Side-chain substitutions in a nanobody against ribosomal protein bL21

The surface covered by the nanobody consisted mainly of β-strands, with aliphatic side chains lying among tyrosines and lysines and a short loop beside an aspartate. It belonged to large ribosomal subunit protein bL21 from an unclassified member of the Spirochaetota. All structures and binding outcomes described here were predicted by computation, and none came from an experiment.

Target sequence: MYAIVEIAGKQYKIEKDAKINVEKLDTGAEGTVVIDKILLYADGVDVLIGQPYLKNVNITAKVLDEVKGDKVRGIKFGKRKRHERTLGHRQTYSRILISELTVR

Starting nanobody: QVQLVESGGGLVQAGGSLRLSCAASGRTGGLLLEAWFRRAPGKEREFVAAIEPSNGRTYYTDSVKGRFTISRDHAKNTVSLQMNSLRPEDTAVYYCAAIVYGSGPNLADQSWGQGTRVTVSA

The two are predicted to dock like this:
């Protein structure tokens, strides 16, 4: 079984107990996150489709850690380094564990 | 990215049949689900039928069970919807949709066709 969810404008296929990297979440420390934008749920018998989102599916995730995007190697100050990669273009991801995926 | 093109829509009398086709092109190797949705005038888009390419499992909304059949030609990446015993309430624009793996292991993308109109006259 799996679900398709929307997190921070991106869509993910998830399953119970999956560990995934998503766009940075606004979470409390060691928080549990409720995923409320659920587009689709499929269990092999039925498929439930949101219009646009399902309301009878419960999805909860635990925030495990953050994956920090860029390193600071060679990217110091330098107003003359416009020809290099843009500073501040660091993608931070939240690694989450899908702990609950149920239909009620 | 996957491109979807629907065909087969038209005008048909109640009790008649139509066969819709959806051709998929582009990066089709990661298809999770292919589906048909429809939007009737003044209504929101609703699910009609789906098929999982990996195992052939099919799904139908209750109002079309026994009348509509979804099938897939894996070699041609074409999904079809055979619509029998059509009713005026089946009048809608029908959309093909695909869910595929995106650029990451868990990223998913949705692709939609432009729709094909089906009109069922009383």
């Amino acid at each position: 079984m799996y679900a398709i969810v929307e997190i921070a404008g991106k869509q993910y296929k998830i399953e119970k107990d999956a560990k995934i990297n998503v766009e940075k979440l606004d979470t409390g420390a060691e928080g549990t996150v409720v995923i409320d934008k659920i587009l689709l749920y499929a269990d092999g018998v039925d498929v439930l489709i949101g219009q646009p989102y399902l309301k009878n599916v419960n999805i909860t995730a635990k925030v495990l850690d953050e994956v920090k995007g860029d390193k600071v190697r060679g990217i110091k100050f330098g107003k003359r380094k416009r020809h290099e990669r843009t500073l501040g273009h660091r993608q931070t991801y939240s690694r989450i564990l899908i702990s609950e995926l149920t239909v009620r | 990215q996957v491109q979807l093109v629907e065909s087969g829509g038209g005008l048909v009398q109640a009790g008649g049949s139509l066969r819709l086709s959806c051709a998929a092109s582009g990066r089709t190797g990661g298809l999770l689900l292919e589906a048909w949705f429809r939007r009737a005038p003044g209504k929101e888009r609703e699910f009609v039928a789906a098929i999982e390419p990996s195992n052939g499992r099919t799904y139908y909304t209750d109002s079309v069970k026994g009348r509509f059949t979804i099938s897939r030609d894996h070699a041609k990446n074409t999904v079809s919807l055979q619509m029998n015993s059509l009713r005026p309430e089946d009048t809608a624009v029908y959309y093909c949709a695909a869910i595929v793996y995106g650029s990451g292991p868990n990223l998913a993308d949705q692709s939609w066709g432009q729709g094909t109109r089906v009109t069922v006259s009383a």

Residues were numbered sequentially along each chain, without an antibody numbering scheme. In the starting model, the binder's CDR3 loop ran along a target strand, with main-chain hydrogen bonds joining binder Asn106 to target Lys13 and binder Ala108 to target Gln11. CDR2 covered the target from Gly44 to Val47, and the framework residues Phe37 and Phe47 rested against target Ile49. Each mutant was made from, and compared with, the best design so far, called the baseline.

Mutant 1. The predicted outcome of Glu52Arg was a loss of binding to the target. In CDR2, Glu52 had only grazed target Tyr2 and Ala42. With the longer, oppositely charged arginine, the binder could not be placed reliably, so no particular contact could be blamed.

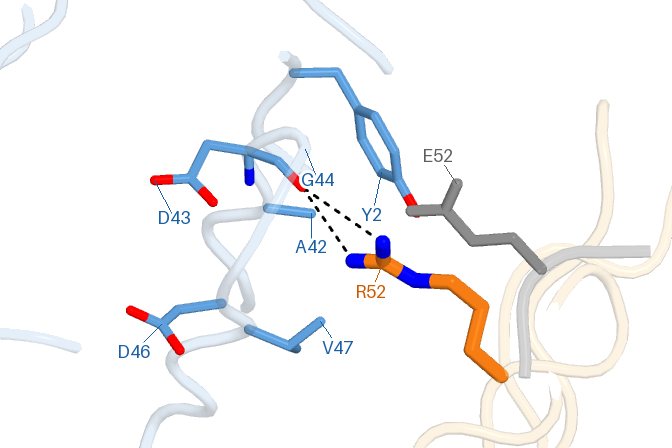
Glu52Arg is shown with target Tyr2, Ala42 and Asp43, with the old side chain in gray, the new one in orange and target residues in blue. In every panel, a dashed line is a polar contact in that particular model; the text follows the consensus of the predictions, so the two can differ.

Mutant 2. The Leu33Val variant was predicted to engage the target less strongly than the baseline did. Leu33, in CDR1, had lain just within reach of target Tyr2 and Leu40. Valine is shorter and branches nearer the backbone, but the modelled complex was too uncertain to show whether either feature mattered.

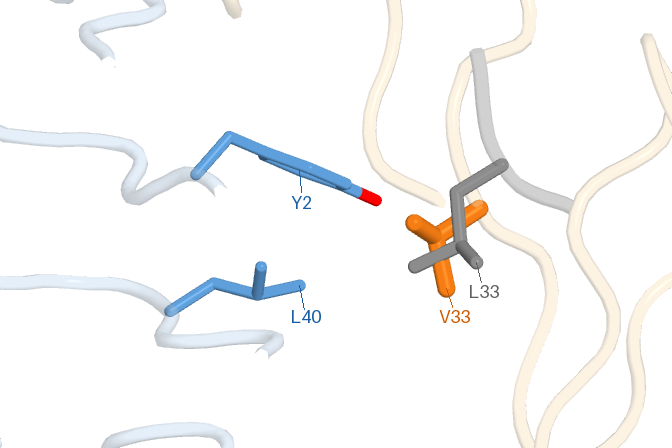
Leu33Val is shown with target Tyr2 and Leu40.

Mutant 3. Modelling suggested that, with Leu107Arg, the binder retained about the same affinity. Like leucine, arginine at this CDR3 position lay against target Lys10 and Tyr12. It added a hydrogen bond to the backbone of target Gln11, but brought positive charge close to Lys10, and some packing elsewhere was lost. These effects may have cancelled, and the substitution was not kept.

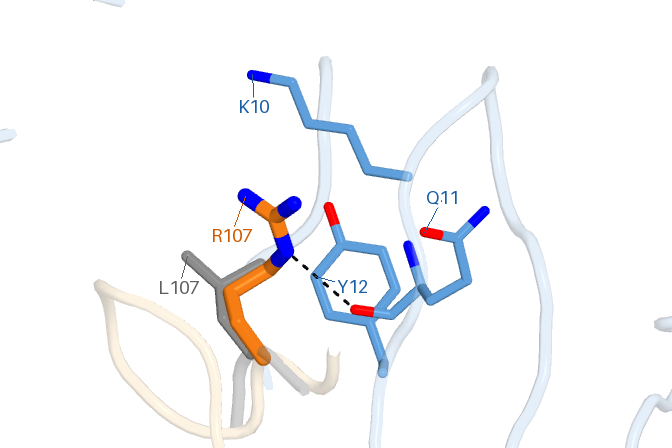
Leu107Arg is shown with target Lys10, Gln11 and Tyr12.

Mutant 4. The Gln110Thr substitution did not appreciably alter the computed affinity. In CDR3, Gln110 had rested against target Gln11, whereas threonine hydrogen-bonded to it through both backbone and side chain. Binder Glu52 also gained a hydrogen bond to target Tyr2, while some packing against target Val45 and Tyr12 disappeared. The added bonds brought no net advantage, and the baseline stood.

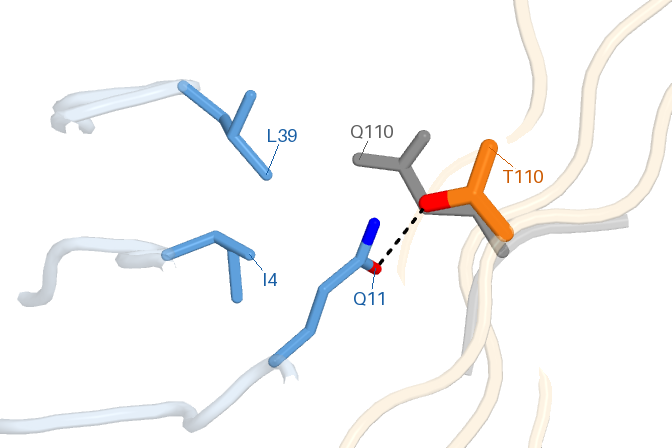
Gln110Thr is shown with target Ile4, Gln11 and Leu39.

Mutant 5. When Ala108Val was introduced, predicted binding was greatly improved. Valine kept all the partners of alanine at this CDR3 position, touching target Ile4, Gln11 and Tyr12 and preserving the main-chain bond to Gln11. Its extra methyl groups probably filled the site more completely, and its β-branching may have favored the extended backbone needed for strand pairing. Binder Glu52 gained a hydrogen bond to target Tyr2, although that bond had appeared without benefit in mutant 4. This design became the baseline.

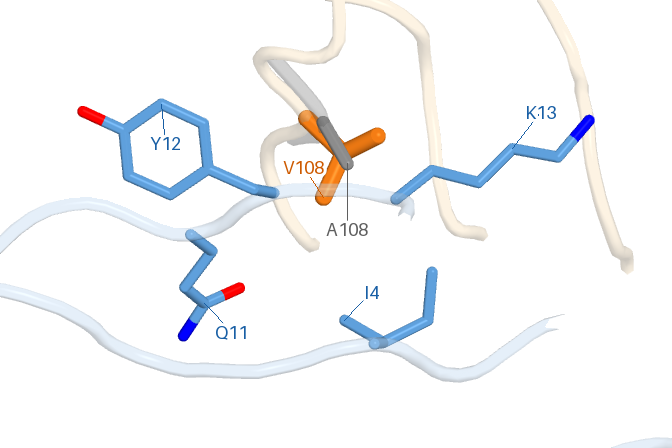
Ala108Val is shown with target Ile4, Gln11, Tyr12 and Lys13.

Mutant 6. On the Val108 baseline, the outcome of Glu52Arg was a loss of predicted binding. Arginine gave up the hydrogen bond to target Tyr2 and instead reached target Val47 and the backbone of Asp43. Meanwhile, binder Phe47 lost contact with target Val47, and binder Arg57 and Tyr59 lost their packing against target Gly44. The long side chain appeared to make its new contacts at its neighbors' expense.

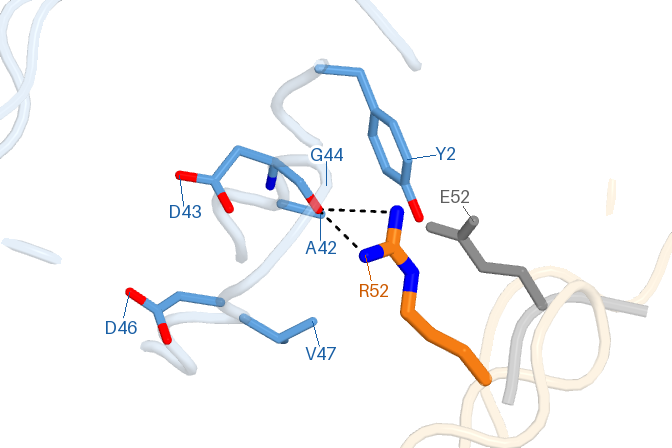
Glu52Arg is shown with target Tyr2, Asp43, Gly44 and Val47.

Mutant 7. The Leu33Val variant of the new baseline engaged the target less strongly in the model. Valine made firmer contact with target Leu40 than leucine had, but no longer brushed Tyr2. Binder Phe47 lost target Val47, and binder Tyr59 lost target Gly44 and Val45. A closer local fit thus seemed to be outweighed by poorer seating around the target loop.

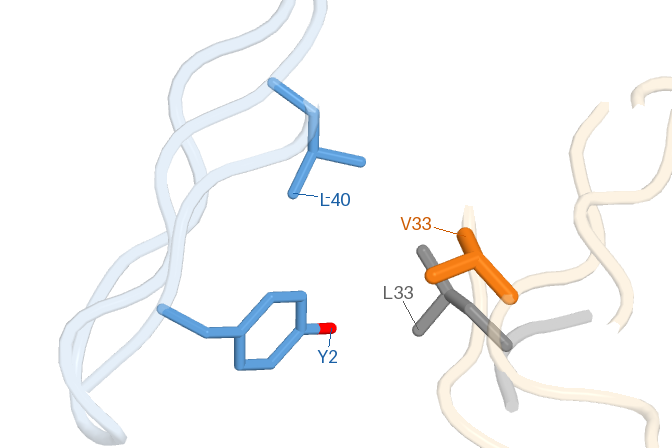
Leu33Val is shown beside target Tyr2 and Leu40.

Mutant 8. Modelling suggested that the binder retained its affinity after Asp109Glu. Neither side chain at this CDR3 position made lasting contact with the target, consistent with the indifference to an extra methylene group at constant charge. Aspartate was kept.

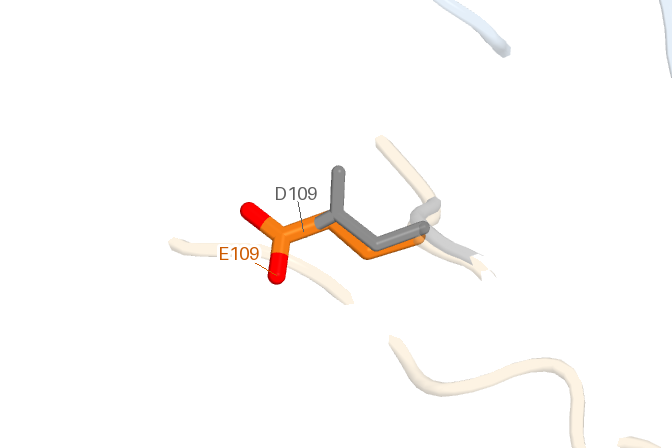
Asp109Glu is shown, with no target residue close enough to be drawn.

Mutant 9. The Ile99Tyr substitution decreased the predicted affinity. In CDR3, Ile99 had touched target Ile4, and tyrosine reached both Ile4 and Leu40. Although some packing was gained elsewhere, binder Gln110 lost its hydrogen bond and packing with target Gln11. The aromatic ring may have been too bulky to fit without disturbing the rest of CDR3.

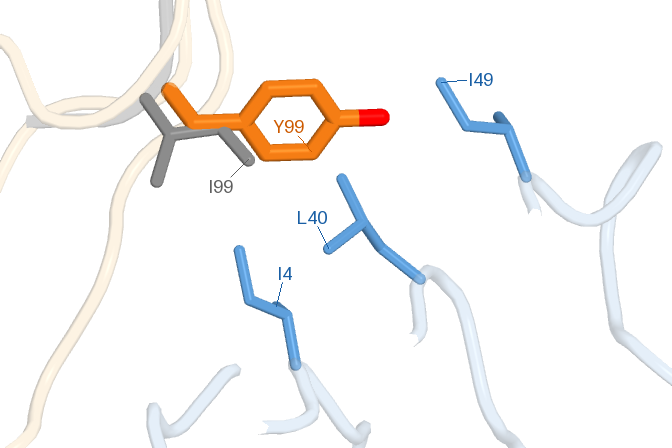
Ile99Tyr is shown with target Ile4, Leu40 and Ile49.

Mutant 10. When Leu107Arg was introduced alongside Val108, computed binding was essentially unchanged. Arginine again preserved the contacts with target Lys10 and Tyr12 and bonded to the backbone of Gln11. Its aliphatic stem presumably stood in for leucine, but the extra hydrogen bond gave no evident return, and leucine stayed.

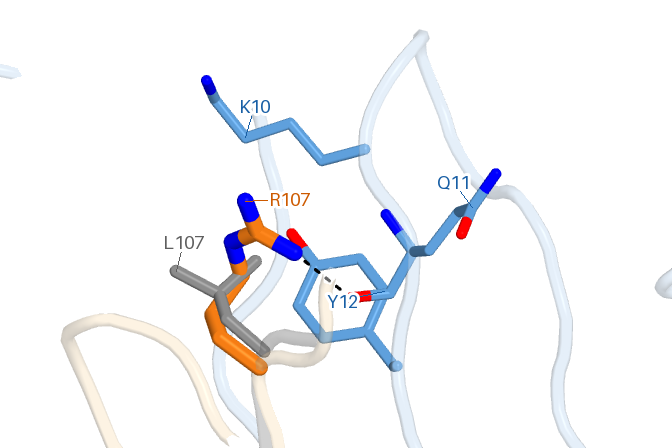
Leu107Arg is shown beside target Lys10, Gln11 and Tyr12.

Mutant 11. The predicted outcome of Gln110Thr on this baseline was no real change in binding. Here Gln110 already hydrogen-bonded to target Gln11 as well as lying against it. The shorter threonine supplied a hydrogen bond without the packing, and binder Ile99 lost contact with target Ile4. These differences were apparently tolerated, but the substitution was not carried forward.

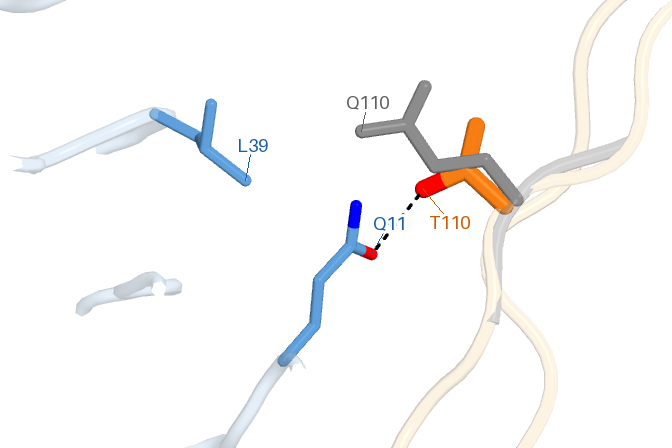
Gln110Thr is shown with target Gln11 and Leu39.

Mutant 12. The Gln110Leu variant was expected to engage the target about as strongly as the baseline did. Leucine has no polar side-chain group, and its only link to target Gln11 was a hydrogen bond from its own backbone. Other contacts were exchanged: binder Trp112 replaced Phe47 against target Ile49, binder Ile99 reached target Leu40, and binder Glu52 lost its bond to target Tyr2. A polar side chain at position 110 therefore seemed dispensable, although the baseline kept glutamine.

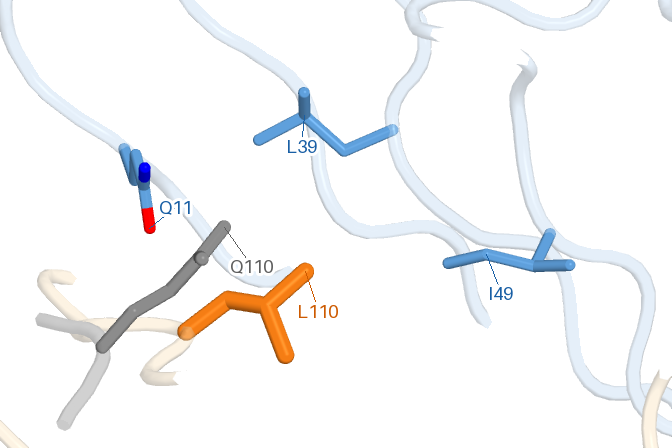
Gln110Leu is shown with target Gln11, Leu39 and Ile49.

Mutant 13. Modelling indicated that Leu107Gln left affinity about where it was. Glutamine maintained contact with target Tyr12 but not Lys10, and the side chain of binder Asn106 lost a hydrogen bond to the backbone of target Lys13. Position 107 had now accepted nonpolar, charged and neutral polar residues, all of which touched Tyr12. Leucine was retained.

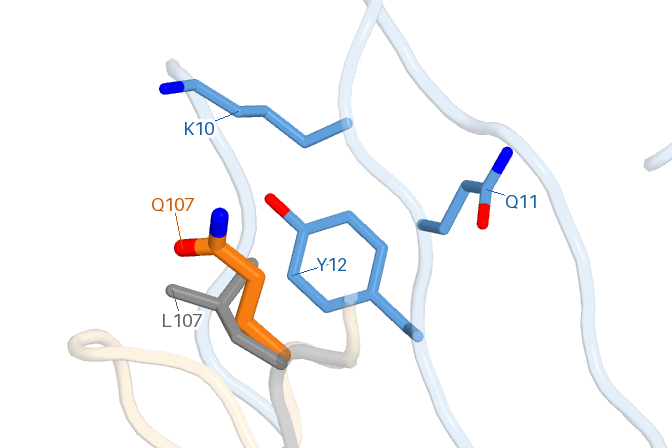
Leu107Gln is shown with target Lys10, Gln11 and Tyr12.

Mutant 14. The Tyr59Glu substitution sharply decreased the computed affinity. This CDR2 tyrosine had spread across target Gly44, Val45, Asp46 and Val47. Glutamate lost all of that packing and placed a negative charge near Asp46, while binder Leu32, Phe47 and Ile99 also lost contacts. Removal of the broad ring and charge repulsion probably both contributed, but this mutant could not separate them.

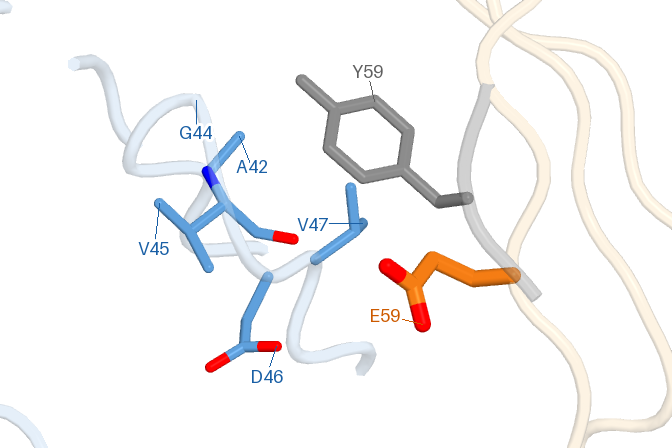
Tyr59Glu is shown with target Gly44, Val45, Asp46 and Val47.

Mutant 15. When Val108Lys was introduced, predicted binding was severely weakened. The contacts with target Ile4, Gln11 and Tyr12 vanished, along with the main-chain bond to Gln11. The binder shifted on the surface, leaving lysine against target Pro52 and breaking the hydrogen bond from binder Tyr101 to target Lys13. The site that suited valine apparently could not house a long, charged side chain.

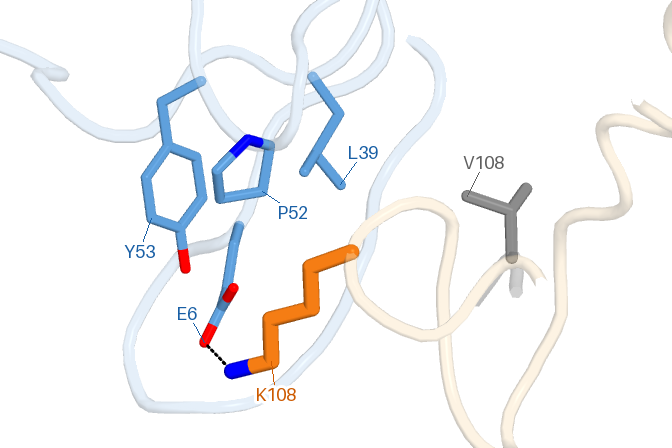
Val108Lys is shown with target Glu6, Leu39, Pro52 and Tyr53, with the old binder laid onto the new pose.

Mutant 16. The modelled outcome of Asn106Gln was a loss of binding. Glutamine preserved this CDR3 residue's main-chain bond with target Lys13 and its contact with Ile20, but lost the side-chain hydrogen bond to the Lys13 backbone. The extra methylene probably moved the amide out of position. Because mutant 13 had lost the same bond without penalty, however, the greater size or flexibility of glutamine may also have mattered.

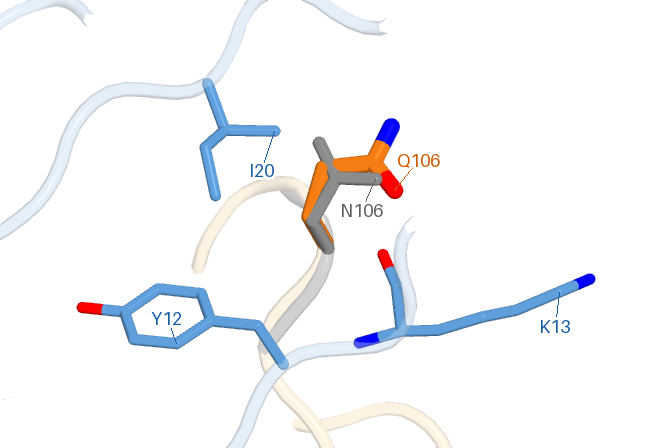
Asn106Gln is shown with target Tyr12, Lys13 and Ile20.

Mutant 17. The Gly102Leu variant was predicted to engage the target more strongly than the baseline did. Neither residue at this CDR3 position touched the target consistently, and the only new interaction was a hydrogen bond from binder Tyr59 to the backbone of target Gly44. Local contacts did not explain the gain, though replacing a flexible glycine may have steadied the loop. This design became the baseline.

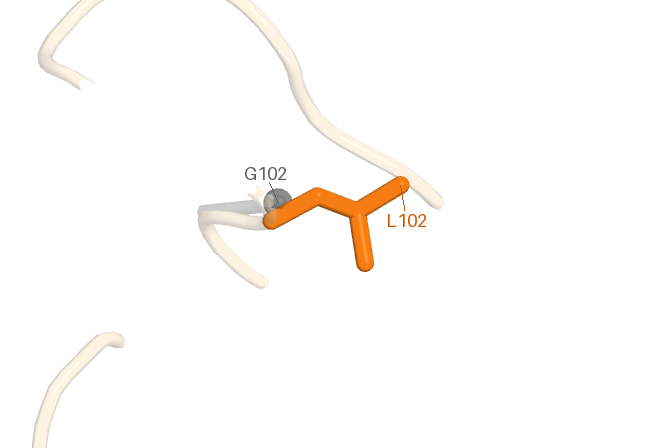
Gly102Leu is shown, with no target residue near enough to be drawn.

Mutant 18. Modelling suggested that, when Ile99Tyr was added to the Leu102 baseline, the binder lost affinity. Tyrosine again reached target Leu40 in addition to Ile4, but binder Val108 lost contact with Ile4 and binder Gln110 no longer lay against target Gln11. As in mutant 9, the larger ring seemed to unsettle other CDR3 contacts.

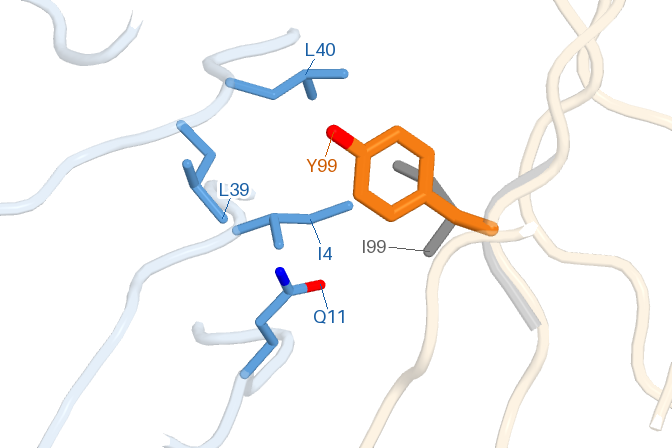
Ile99Tyr is shown with target Ile4, Gln11, Leu39 and Leu40.

The best design carried Ala108Val and Gly102Leu. It was predicted to bind far better than the starting nanobody, and its interface was modelled with confidence.

Final nanobody: QVQLVESGGGLVQAGGSLRLSCAASGRTGGLLLEAWFRRAPGKEREFVAAIEPSNGRTYYTDSVKGRFTISRDHAKNTVSLQMNSLRPEDTAVYYCAAIVYLSGPNLVDQSWGQGTRVTVSA

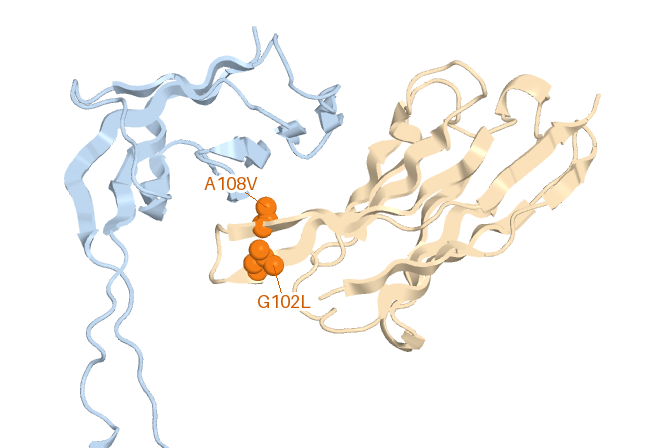
The final complex is shown with the target in pale blue, the binder in pale orange and the side chains introduced by Gly102Leu and Ala108Val as orange spheres.

Overall, the predictions favored a binder that held two parts of this target. Along the target strand from Lys10 to Lys13, they favored main-chain pairing by CDR3, with a compact hydrophobic valine at binder position 108 and the short amide of asparagine at 106, supported by isoleucine at 99 against target Ile4. Over target Gly44 to Val47, they favored the broad ring of binder Tyr59, with the framework phenylalanines covering target Val47 and Ile49. Elsewhere in the binder, Leu33 and Glu52 were preferred to the replacements tried, and leucine was preferred to glycine at 102 despite making no steady contact. Positions 107, 109 and 110 tolerated the substitutions tested without benefit. The changes to avoid most were a long, charged residue at 108 and an acidic one at 59, followed by larger side chains at 52 and 99 that gained contacts of their own while established ones were lost.